A phenylalanine sat at the heart of the site, in a strand that offered a binder both nonpolar side chains and a backbone available for hydrogen bonding. It belonged to the target, a DUF4426 domain-containing protein from Pseudomonadota. Every structure and binding outcome here was computed, and none was measured.

Target sequence: MKILFSSLLAISMLIGSSVQAQVPLLPDGETMLLTVFLKHDQTMNNSQRGELLEKTGFNDTFPPEGVEIVDHYVMMGIGQVIVLRMPPDHLRRVNVAIELGAWGAYQTEFYITYDLAEARRAAAAQ

Starting minibinder, 63 residues: MIKLHVIYANGKEKEIEVDEKDLTYVNSVSTINEELNILIEIVVYKDKDGRYYAIQYIYDLSQ

In silico complex, binder last:
């Protein structure tokens, strides 16, 4: 009975709750930029996180082949942010690598990215 | 035919027209921002000339 109730709620949410927003397409012909947030779960400490990442081998297997790390930072107390460059058909490789290596240790978010600093330099050079 | 406002990785902007029938799905990924209660979906398409387009969709899960 409780399982059926949960299933009904999930179906209702999917049908009635989506609001679709379309953001600009980013064709570069060769590569795209992607920002990955790896955010801490407050229920896990740094030792537990480190043990999980060592067990999965994430630090040894990331980034996947054909994907370049442009920038990689620790946001102390929050997690990590990684800016990646890749051919657009390599996007799923990133998702698979994160799923196998970082799920359980982090909550993850992906965002299409463009280089605002470069855009500002180009505008200033006019 | 649809009009797309494109932003390139270097920040340049352009409007293009694309025939929806010419776009082929390549791959996609989805993640959730729990604080904002949104799903972020990124879908990659390819046109008949081999050009890729990445489109980010944002869905409000609160409704």
């Amino acid at each position: 009975m409780k399982i059926l109730f949960s299933s009904l709620l999930a179906i209702s949410m999917l049908i009635g709750s989506s609001v679709q927003a379309q953001v600009p397409l980013l064709p570069d012909g060769e590569t795209m930029l992607l920002t990955v947030f790896l955010k801490h779960d407050q229920t896990m400490n740094n030792s537990q996180r480190g043990e999980l990442l060592e067990k999965t081998g994430f630090n040894d297997t990331f980034p996947p082949e054909g994907v370049e790390i442009v920038d990689h930072y620790v946001m102390m107390g929050i997690g990590q942010v990684i800016v990646l460059r890749m051919p657009p058909d390599h996007l799923r490789r990133v998702n698979v690598a994160i799923e196998l290596g970082a799920w359980g240790a982090y909550q993850t978010e992906f965002y299409i990215t463009y280089d605002l600093a470069e855009a500002r330099r180009a505008a200033a050079a006019q | 035919m649809i009009k797309l406002h494109v932003i390139y990785a270097n920040g340049k902007e352009k409007e293009i027209e694309v025939d929806e029938k010419d776009l082929t799905y390549v791959n996609s990924v989805s993640t959730i921002n729990e604080e904002l209660n949104i799903l972020i979906e990124i879908v990659v398409y390819k046109d008949k000339d081999g050009r890729y387009y990445a489109i980010q969709y944002i869905y409000d899960l609160s409704q």

That phenylalanine, target Phe110, met binder Val29, Thr31 and Ile42. Each variant was built on the parent, meaning the best design so far, and every edited position was the binder's.

After the edits Ala9 to Ser, Thr31 to Val and Glu35 to Phe, the binder was predicted to bind far more loosely. No reliable pose emerged. In the parent, Ala9 had paired backbones with target Asp115, Thr31 had hydrogen-bonded to the target's Phe110 backbone, and Glu35 had formed a salt bridge with target Lys39. Removing both a hydroxyl and a charge may have cost too much.

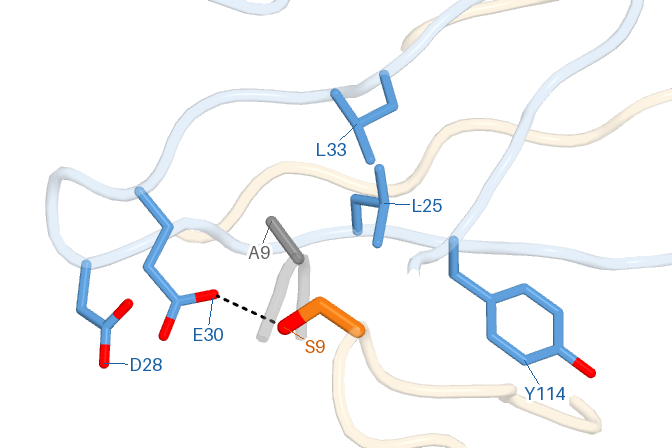
Ala9 to Ser, with the old side chain gray, the new one orange, and target residues including Leu33 and Tyr114 blue. The close-ups each come from a single predicted structure, whose polar contacts are dashed; the description keeps to bonds found in a majority of the models.

Against the parent, Thr31 to Gln with Glu35 to Asp was predicted to make a much poorer binder. The variant could not be placed with confidence. Both edits preserved polarity but changed reach: glutamine may have been too long beside target Phe110, and aspartate too short to reach target Lys39 from its loop.

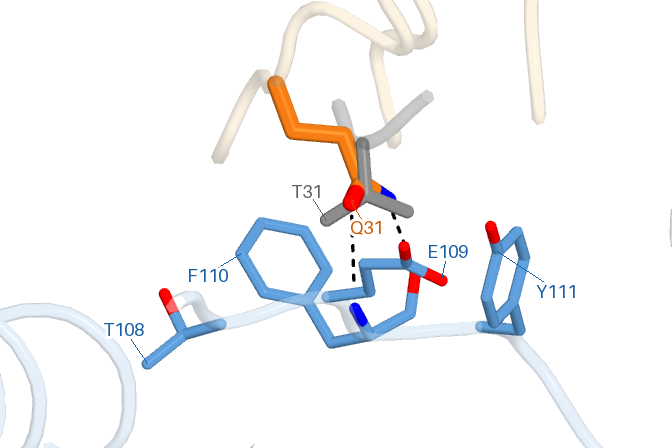
Thr31 to Gln beside target Thr108, Glu109, Phe110 and Tyr111.

The variant with Ala9 to Tyr, Ala54 to Gly and Tyr59 to Met looked, in prediction, like a long step backward. Its pose was uncertain. Tyrosine perhaps crowded the loop where alanine had met target Leu33, while glycine could have loosened the binder's fifth strand. Methionine also replaced a ring that had rested on target Val19.

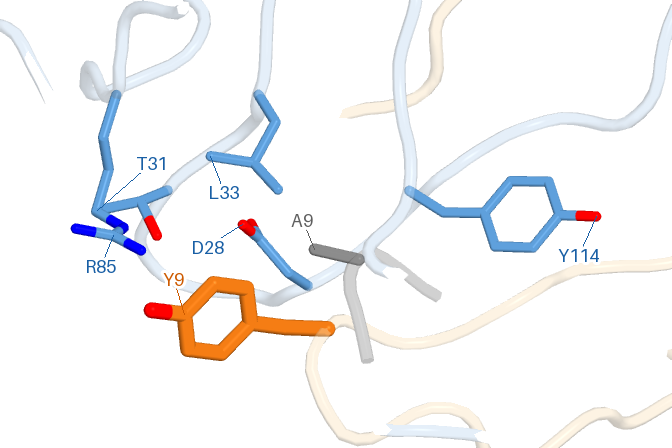
Ala9 to Tyr, overlaid on the parent's pose, near target Asp28, Leu33 and Tyr114.

Computationally, the binder carrying Thr31 to Val and Ile55 to Val bound far less favorably than the parent. No dependable complex formed. Ile55 had only grazed the target, whereas Thr31 had bonded to its backbone. Valine has threonine's shape without the hydroxyl, which suggested that this group mattered, although the edit at 55 could also have contributed.

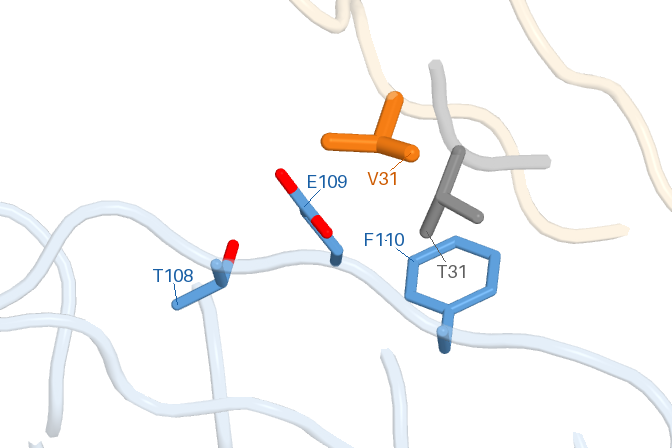
Thr31 to Val beside target Thr108, Glu109 and Phe110.

With Ala9 to Ser, Thr31 to Ser and Arg51 to Gln, expected affinity increased. Ser31, in the third strand, gave up contact with target Thr108 but kept the hydrogen bond to the Phe110 backbone, consistent with a small hydroxyl side chain suiting that spot. Ser9 lost alanine's contacts with target Leu33 and Asp115, and Gln51 merely brushed target Leu26, so the contacts did not readily explain the gain. All three edits were carried forward.

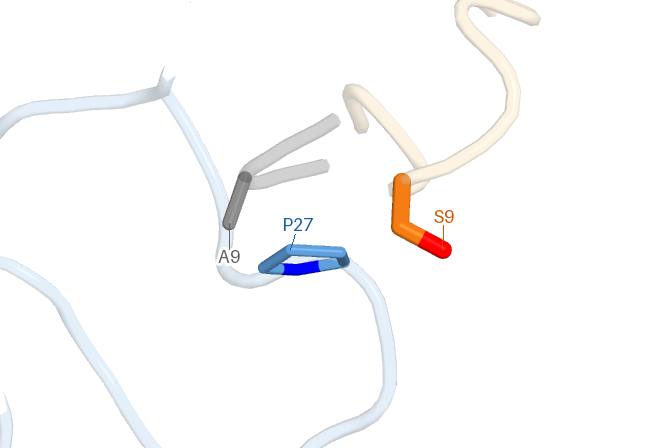
Ala9 to Ser near target Pro27, with the old binder overlaid on the new pose.

After Val26 to Leu and Ile42 to Asn, modelled binding was far weaker. The binder found no convincing placement. Val26 had touched target Asp89, and Ile42, in the fourth strand, had nestled among target Leu91, Phe110, Tyr111 and Ile112. Burying an amide without hydrogen-bond partners is costly, so asparagine probably suited this nonpolar patch badly.

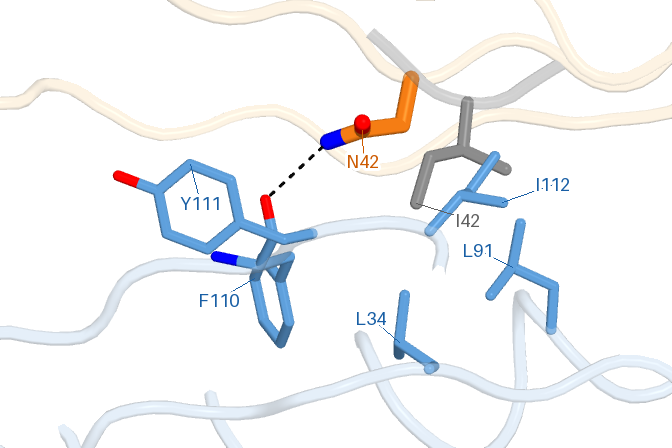
Ile42 to Asn among target Leu34, Leu91, Phe110, Tyr111 and Ile112.

Relative to the parent, His5 to Trp with Tyr52 to Thr was predicted to leave a poorer binder. His5 had lain against target Val23, which tryptophan only skimmed. Tyr52 had spanned target Pro88 and Asp89, while the shorter threonine reached just Pro88. Binder Ser9 picked up contacts with target Leu33 and Asp115, apparently too little to offset the thinner packing.

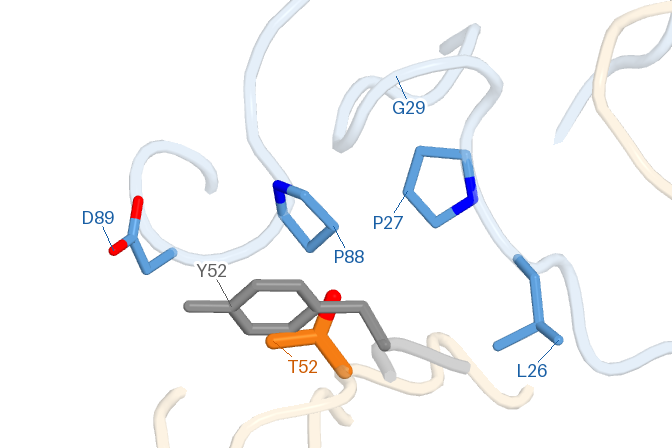
Tyr52 to Thr near target Pro27, Pro88 and Asp89.

The variant with Val44 to Ile and Ala54 to Leu looked like an improvement in predicted binding. Ala54, in the fifth strand, had scarcely reached the target. Leucine pressed against target Leu25, Pro27, Met32, Pro88 and Ile112, and its backbone hydrogen-bonded with that of Leu25. Ile44 kept target Leu91 but let go of Pro88. Filling a nonpolar hollow was a plausible explanation, though neither edit was tested alone. Both passed into the new parent.

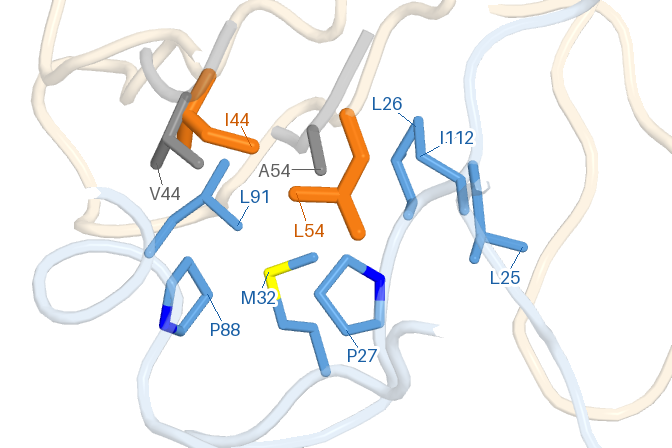
Ala54 to Leu and Val44 to Ile among target Leu25, Pro27, Met32, Pro88, Leu91 and Ile112.

In the computation, the binder carrying Ile55 to Val and Asp60 to His bound much less favorably than this parent. Position 55 shifted from target Pro24 to Val23, and His60 lost the backbone pairing that Asp60 had made with target Ser18. Binder Gln56 also came off target Tyr111, hinting that the fifth strand sat less snugly.

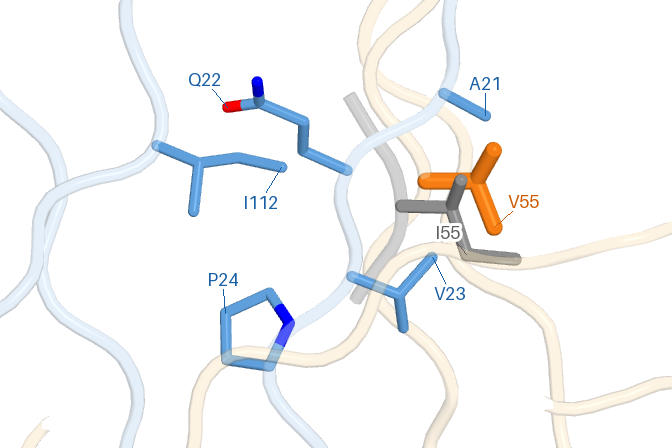
Ile55 to Val near target Gln22, Val23, Pro24 and Ile112.

Given Glu13 to Gln and Asp60 to His, predicted affinity stayed about where it was. Gln13, in the second strand, hydrogen-bonded to target Gln22, where glutamate had made no lasting contact. His60 again lost the pairing with target Ser18. Either histidine cost little or the new bond compensated for it. Neither edit was kept.

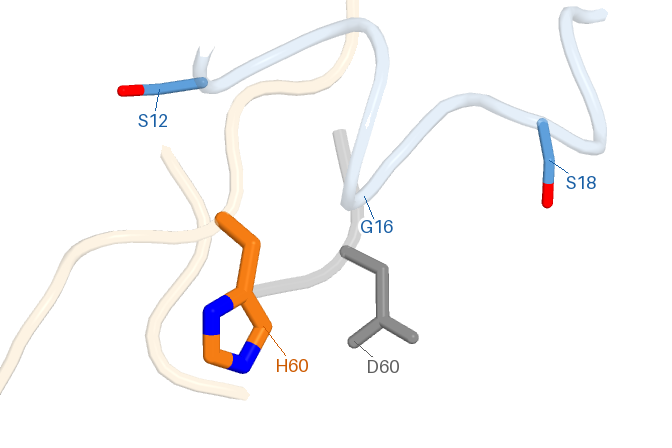
Asp60 to His near target Ser12, Gly16 and Ser18.

After Asn27 to Ala and Asp60 to His, the binder was expected to hold on far more loosely. Asn27, in the third strand, had hydrogen-bonded to the backbone of target Pro88 and Asp89 in a helix. Alanine touched target Leu91 instead, and His60 bonded through its backbone to target Ser17. A methyl group cannot replace an amide's hydrogen bonds, which plausibly contributed to the decline.

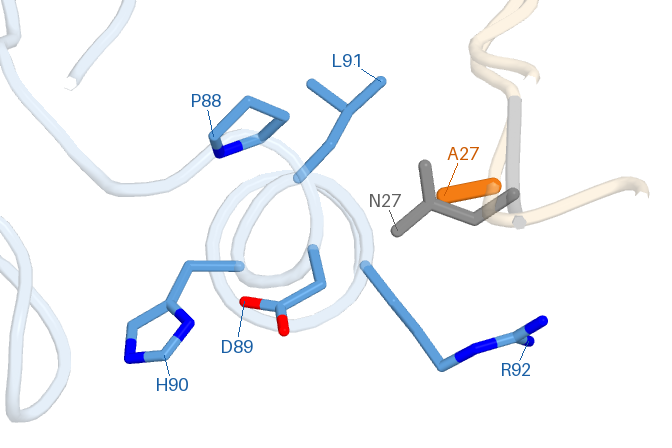
Asn27 to Ala beside target Pro88, Asp89, Leu91 and Arg92.

Set against the parent, Ser30 to Val with Asp60 to His gave a much poorer predicted binder. Serine and valine alike made only glancing contact with target Phe110, and His60 lay against target Ser17 in place of pairing with Ser18. These modest changes did not explain so large a drop.

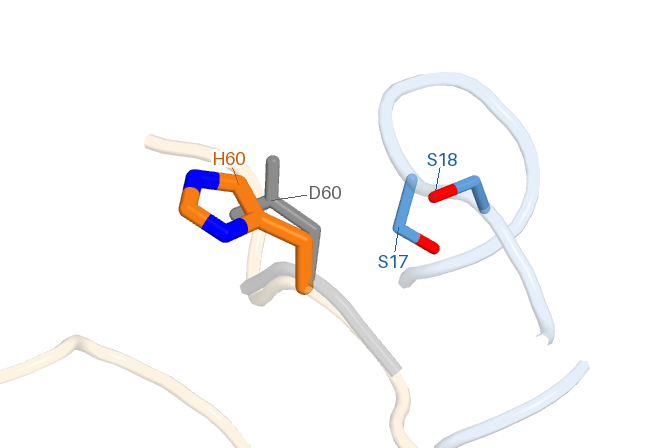
Asp60 to His beside target Ser17 and Ser18.

The variant with Ser9 to Asp and Leu61 to Phe looked like a major setback when modelled. In this parent, Ser9 had hydrogen-bonded to the backbone of target Leu26 and Asp28. Aspartate lost both bonds, perhaps repelled by the like charge of Asp28. Leu61 had hardly reached target Ile15, and phenylalanine found no steady partner.

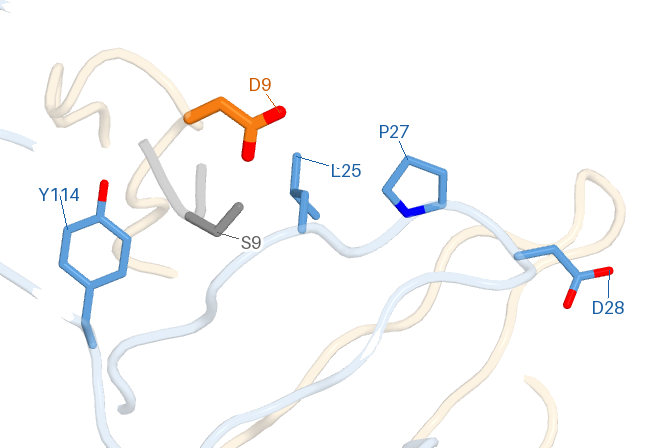
Ser9 to Asp near target Leu25, Pro27, Asp28 and Tyr114.

Computationally, the binder with Val29 to Ile and Leu54 to Glu compared very unfavorably with the parent. It had no trustworthy pose. Glutamate would have put a charge into leucine's nonpolar hollow between target Leu25, Met32 and Ile112, a likely penalty. Isoleucine may also have crowded valine's place against target Leu91, Asn95 and Phe110.

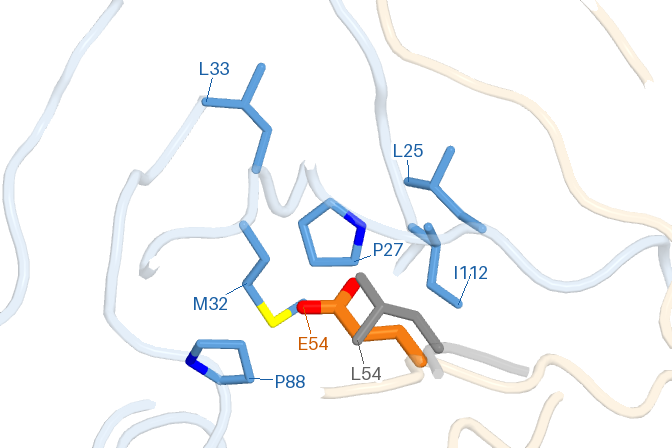
Leu54 to Glu, overlaid on the parent's pose, among target Leu25, Pro27, Met32, Pro88 and Ile112.

With His5 to Asp and Ser9 to Ala, expected affinity decreased. Asp5 traded histidine's packing against target Val23 for a backbone hydrogen bond to it. Ala9 lost the bonds to target Leu26 and Asp28, and new packing elsewhere did not make up the difference. Serine's hydroxyl may have helped hold the two loops together in this parent.

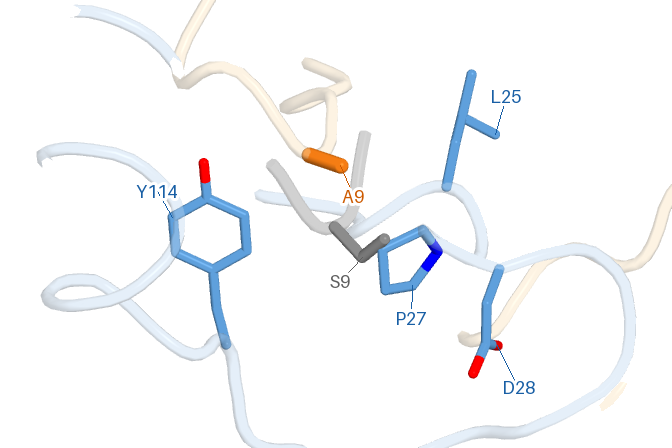
Ser9 to Ala near target Leu25, Pro27, Asp28 and Tyr114.

Following Leu4 to Ile and Asn10 to His, the binder was predicted to bind much more weakly. Leu4, in the first strand, had leaned on target Pro24, whereas isoleucine made no stable contact. Position 10 stayed at the fringe near target Ala119. Isoleucine branches closer to the backbone than leucine, so shape may have mattered even with size unchanged.

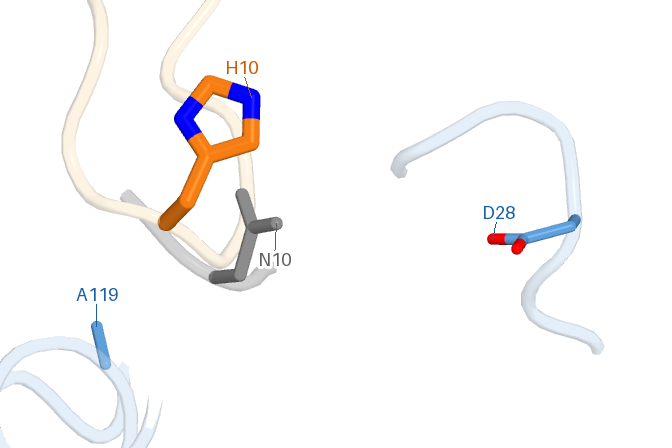
Asn10 to His near target Asp28 and Ala119.

Against the parent, Glu35 to Tyr with Tyr53 to Lys was predicted to leave a far poorer binder. Its placement was unreliable. The edits removed the charge that had paired with target Lys39 and the ring that had covered target Leu26, and either loss could have been responsible.

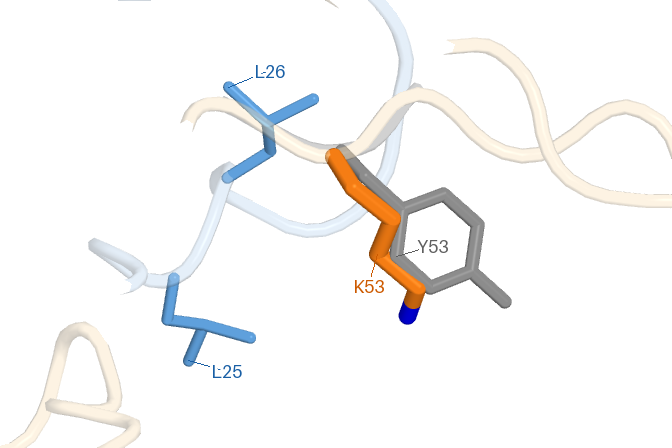
Tyr53 to Lys beside target Leu25 and Leu26.

The variant with Asn33 to Ile and Leu39 to Tyr looked like a large step backward in the predictions. No well-defined complex resulted. Asn33 had lain against target Glu109 and hydrogen-bonded to target Tyr111, a bond that isoleucine's side chain cannot make. Binder Leu39 had lacked any steady target contact, so the part tyrosine played was unclear.

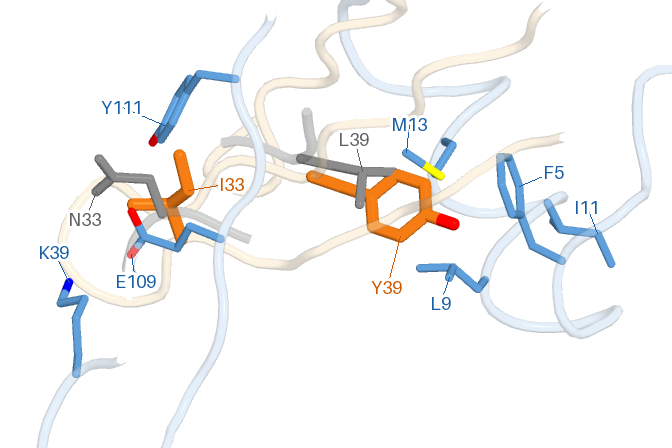
Asn33 to Ile and Leu39 to Tyr, with target residues including Lys39, Glu109 and Tyr111.

As computed, the binder carrying Val6 to Glu and Glu34 to Arg bound far less favorably than the parent. Position 6 moved from target Leu26 to Leu25, and Arg34 settled against target Gln107, which glutamate had only brushed. Binder Gln56 lost its contact with target Tyr111. A carboxylate was probably a poor substitute for valine beside those leucines.

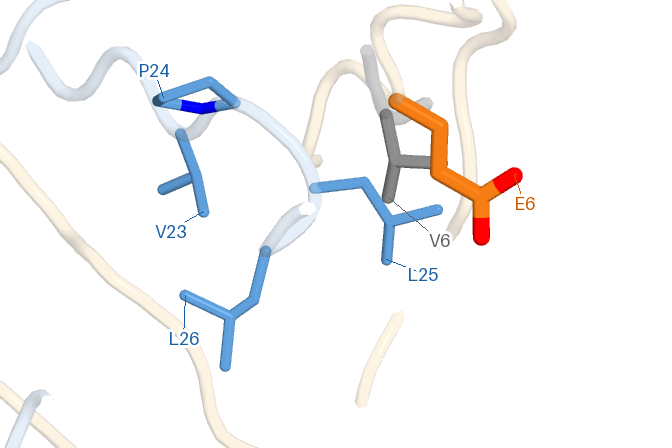
Val6 to Glu beside target Val23, Pro24, Leu25 and Leu26.

The best design overall combined Ala9 to Ser, Thr31 to Ser, Val44 to Ile, Arg51 to Gln and Ala54 to Leu. It was predicted to bind far better than the start, with a confidently modelled interface.

Final sequence: MIKLHVIYSNGKEKEIEVDEKDLTYVNSVSSINEELNILIEIVIYKDKDGQYYLIQYIYDLSQ

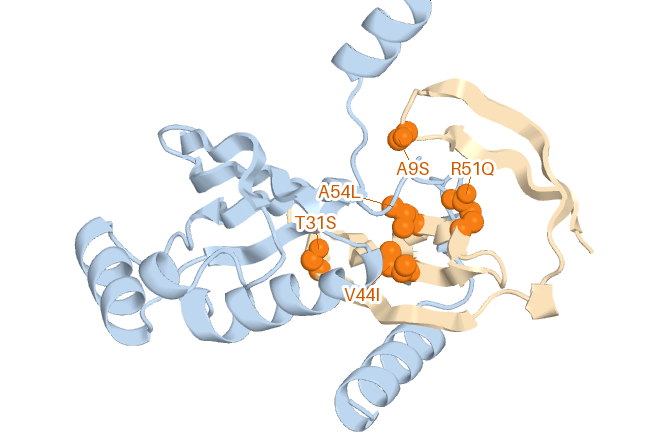
The final complex, with the target pale blue, the binder pale orange, and side chains that differ from the start as orange spheres.

The predictions favored a binder with a nonpolar center: Leu54 in the hollow lined by target Leu25, Pro27, Met32, Pro88 and Ile112, and Val29, Ile42 and Ile44 over the patch around target Leu91 and Phe110. Binder Leu4, Val6, Tyr53 and Ile55 covered target Pro24 and Leu26, while the first and fifth strands paired backbones along that stretch of the target.

Around this center, they favored polar groups of suitable reach: a small hydroxyl at binder position 31 for the target's Phe110 backbone, serine at 9 near target Asp28, asparagine at 27 for target Pro88 and Asp89, asparagine at 33 for target Tyr111, and glutamate at 35 for target Lys39. They disfavored charges or amides on the nonpolar patches, stripping those polar groups, and trimming or reshaping the side chains at binder positions 4, 52 and 55. Because the edits always came in combination, each of these preferences remained an inference.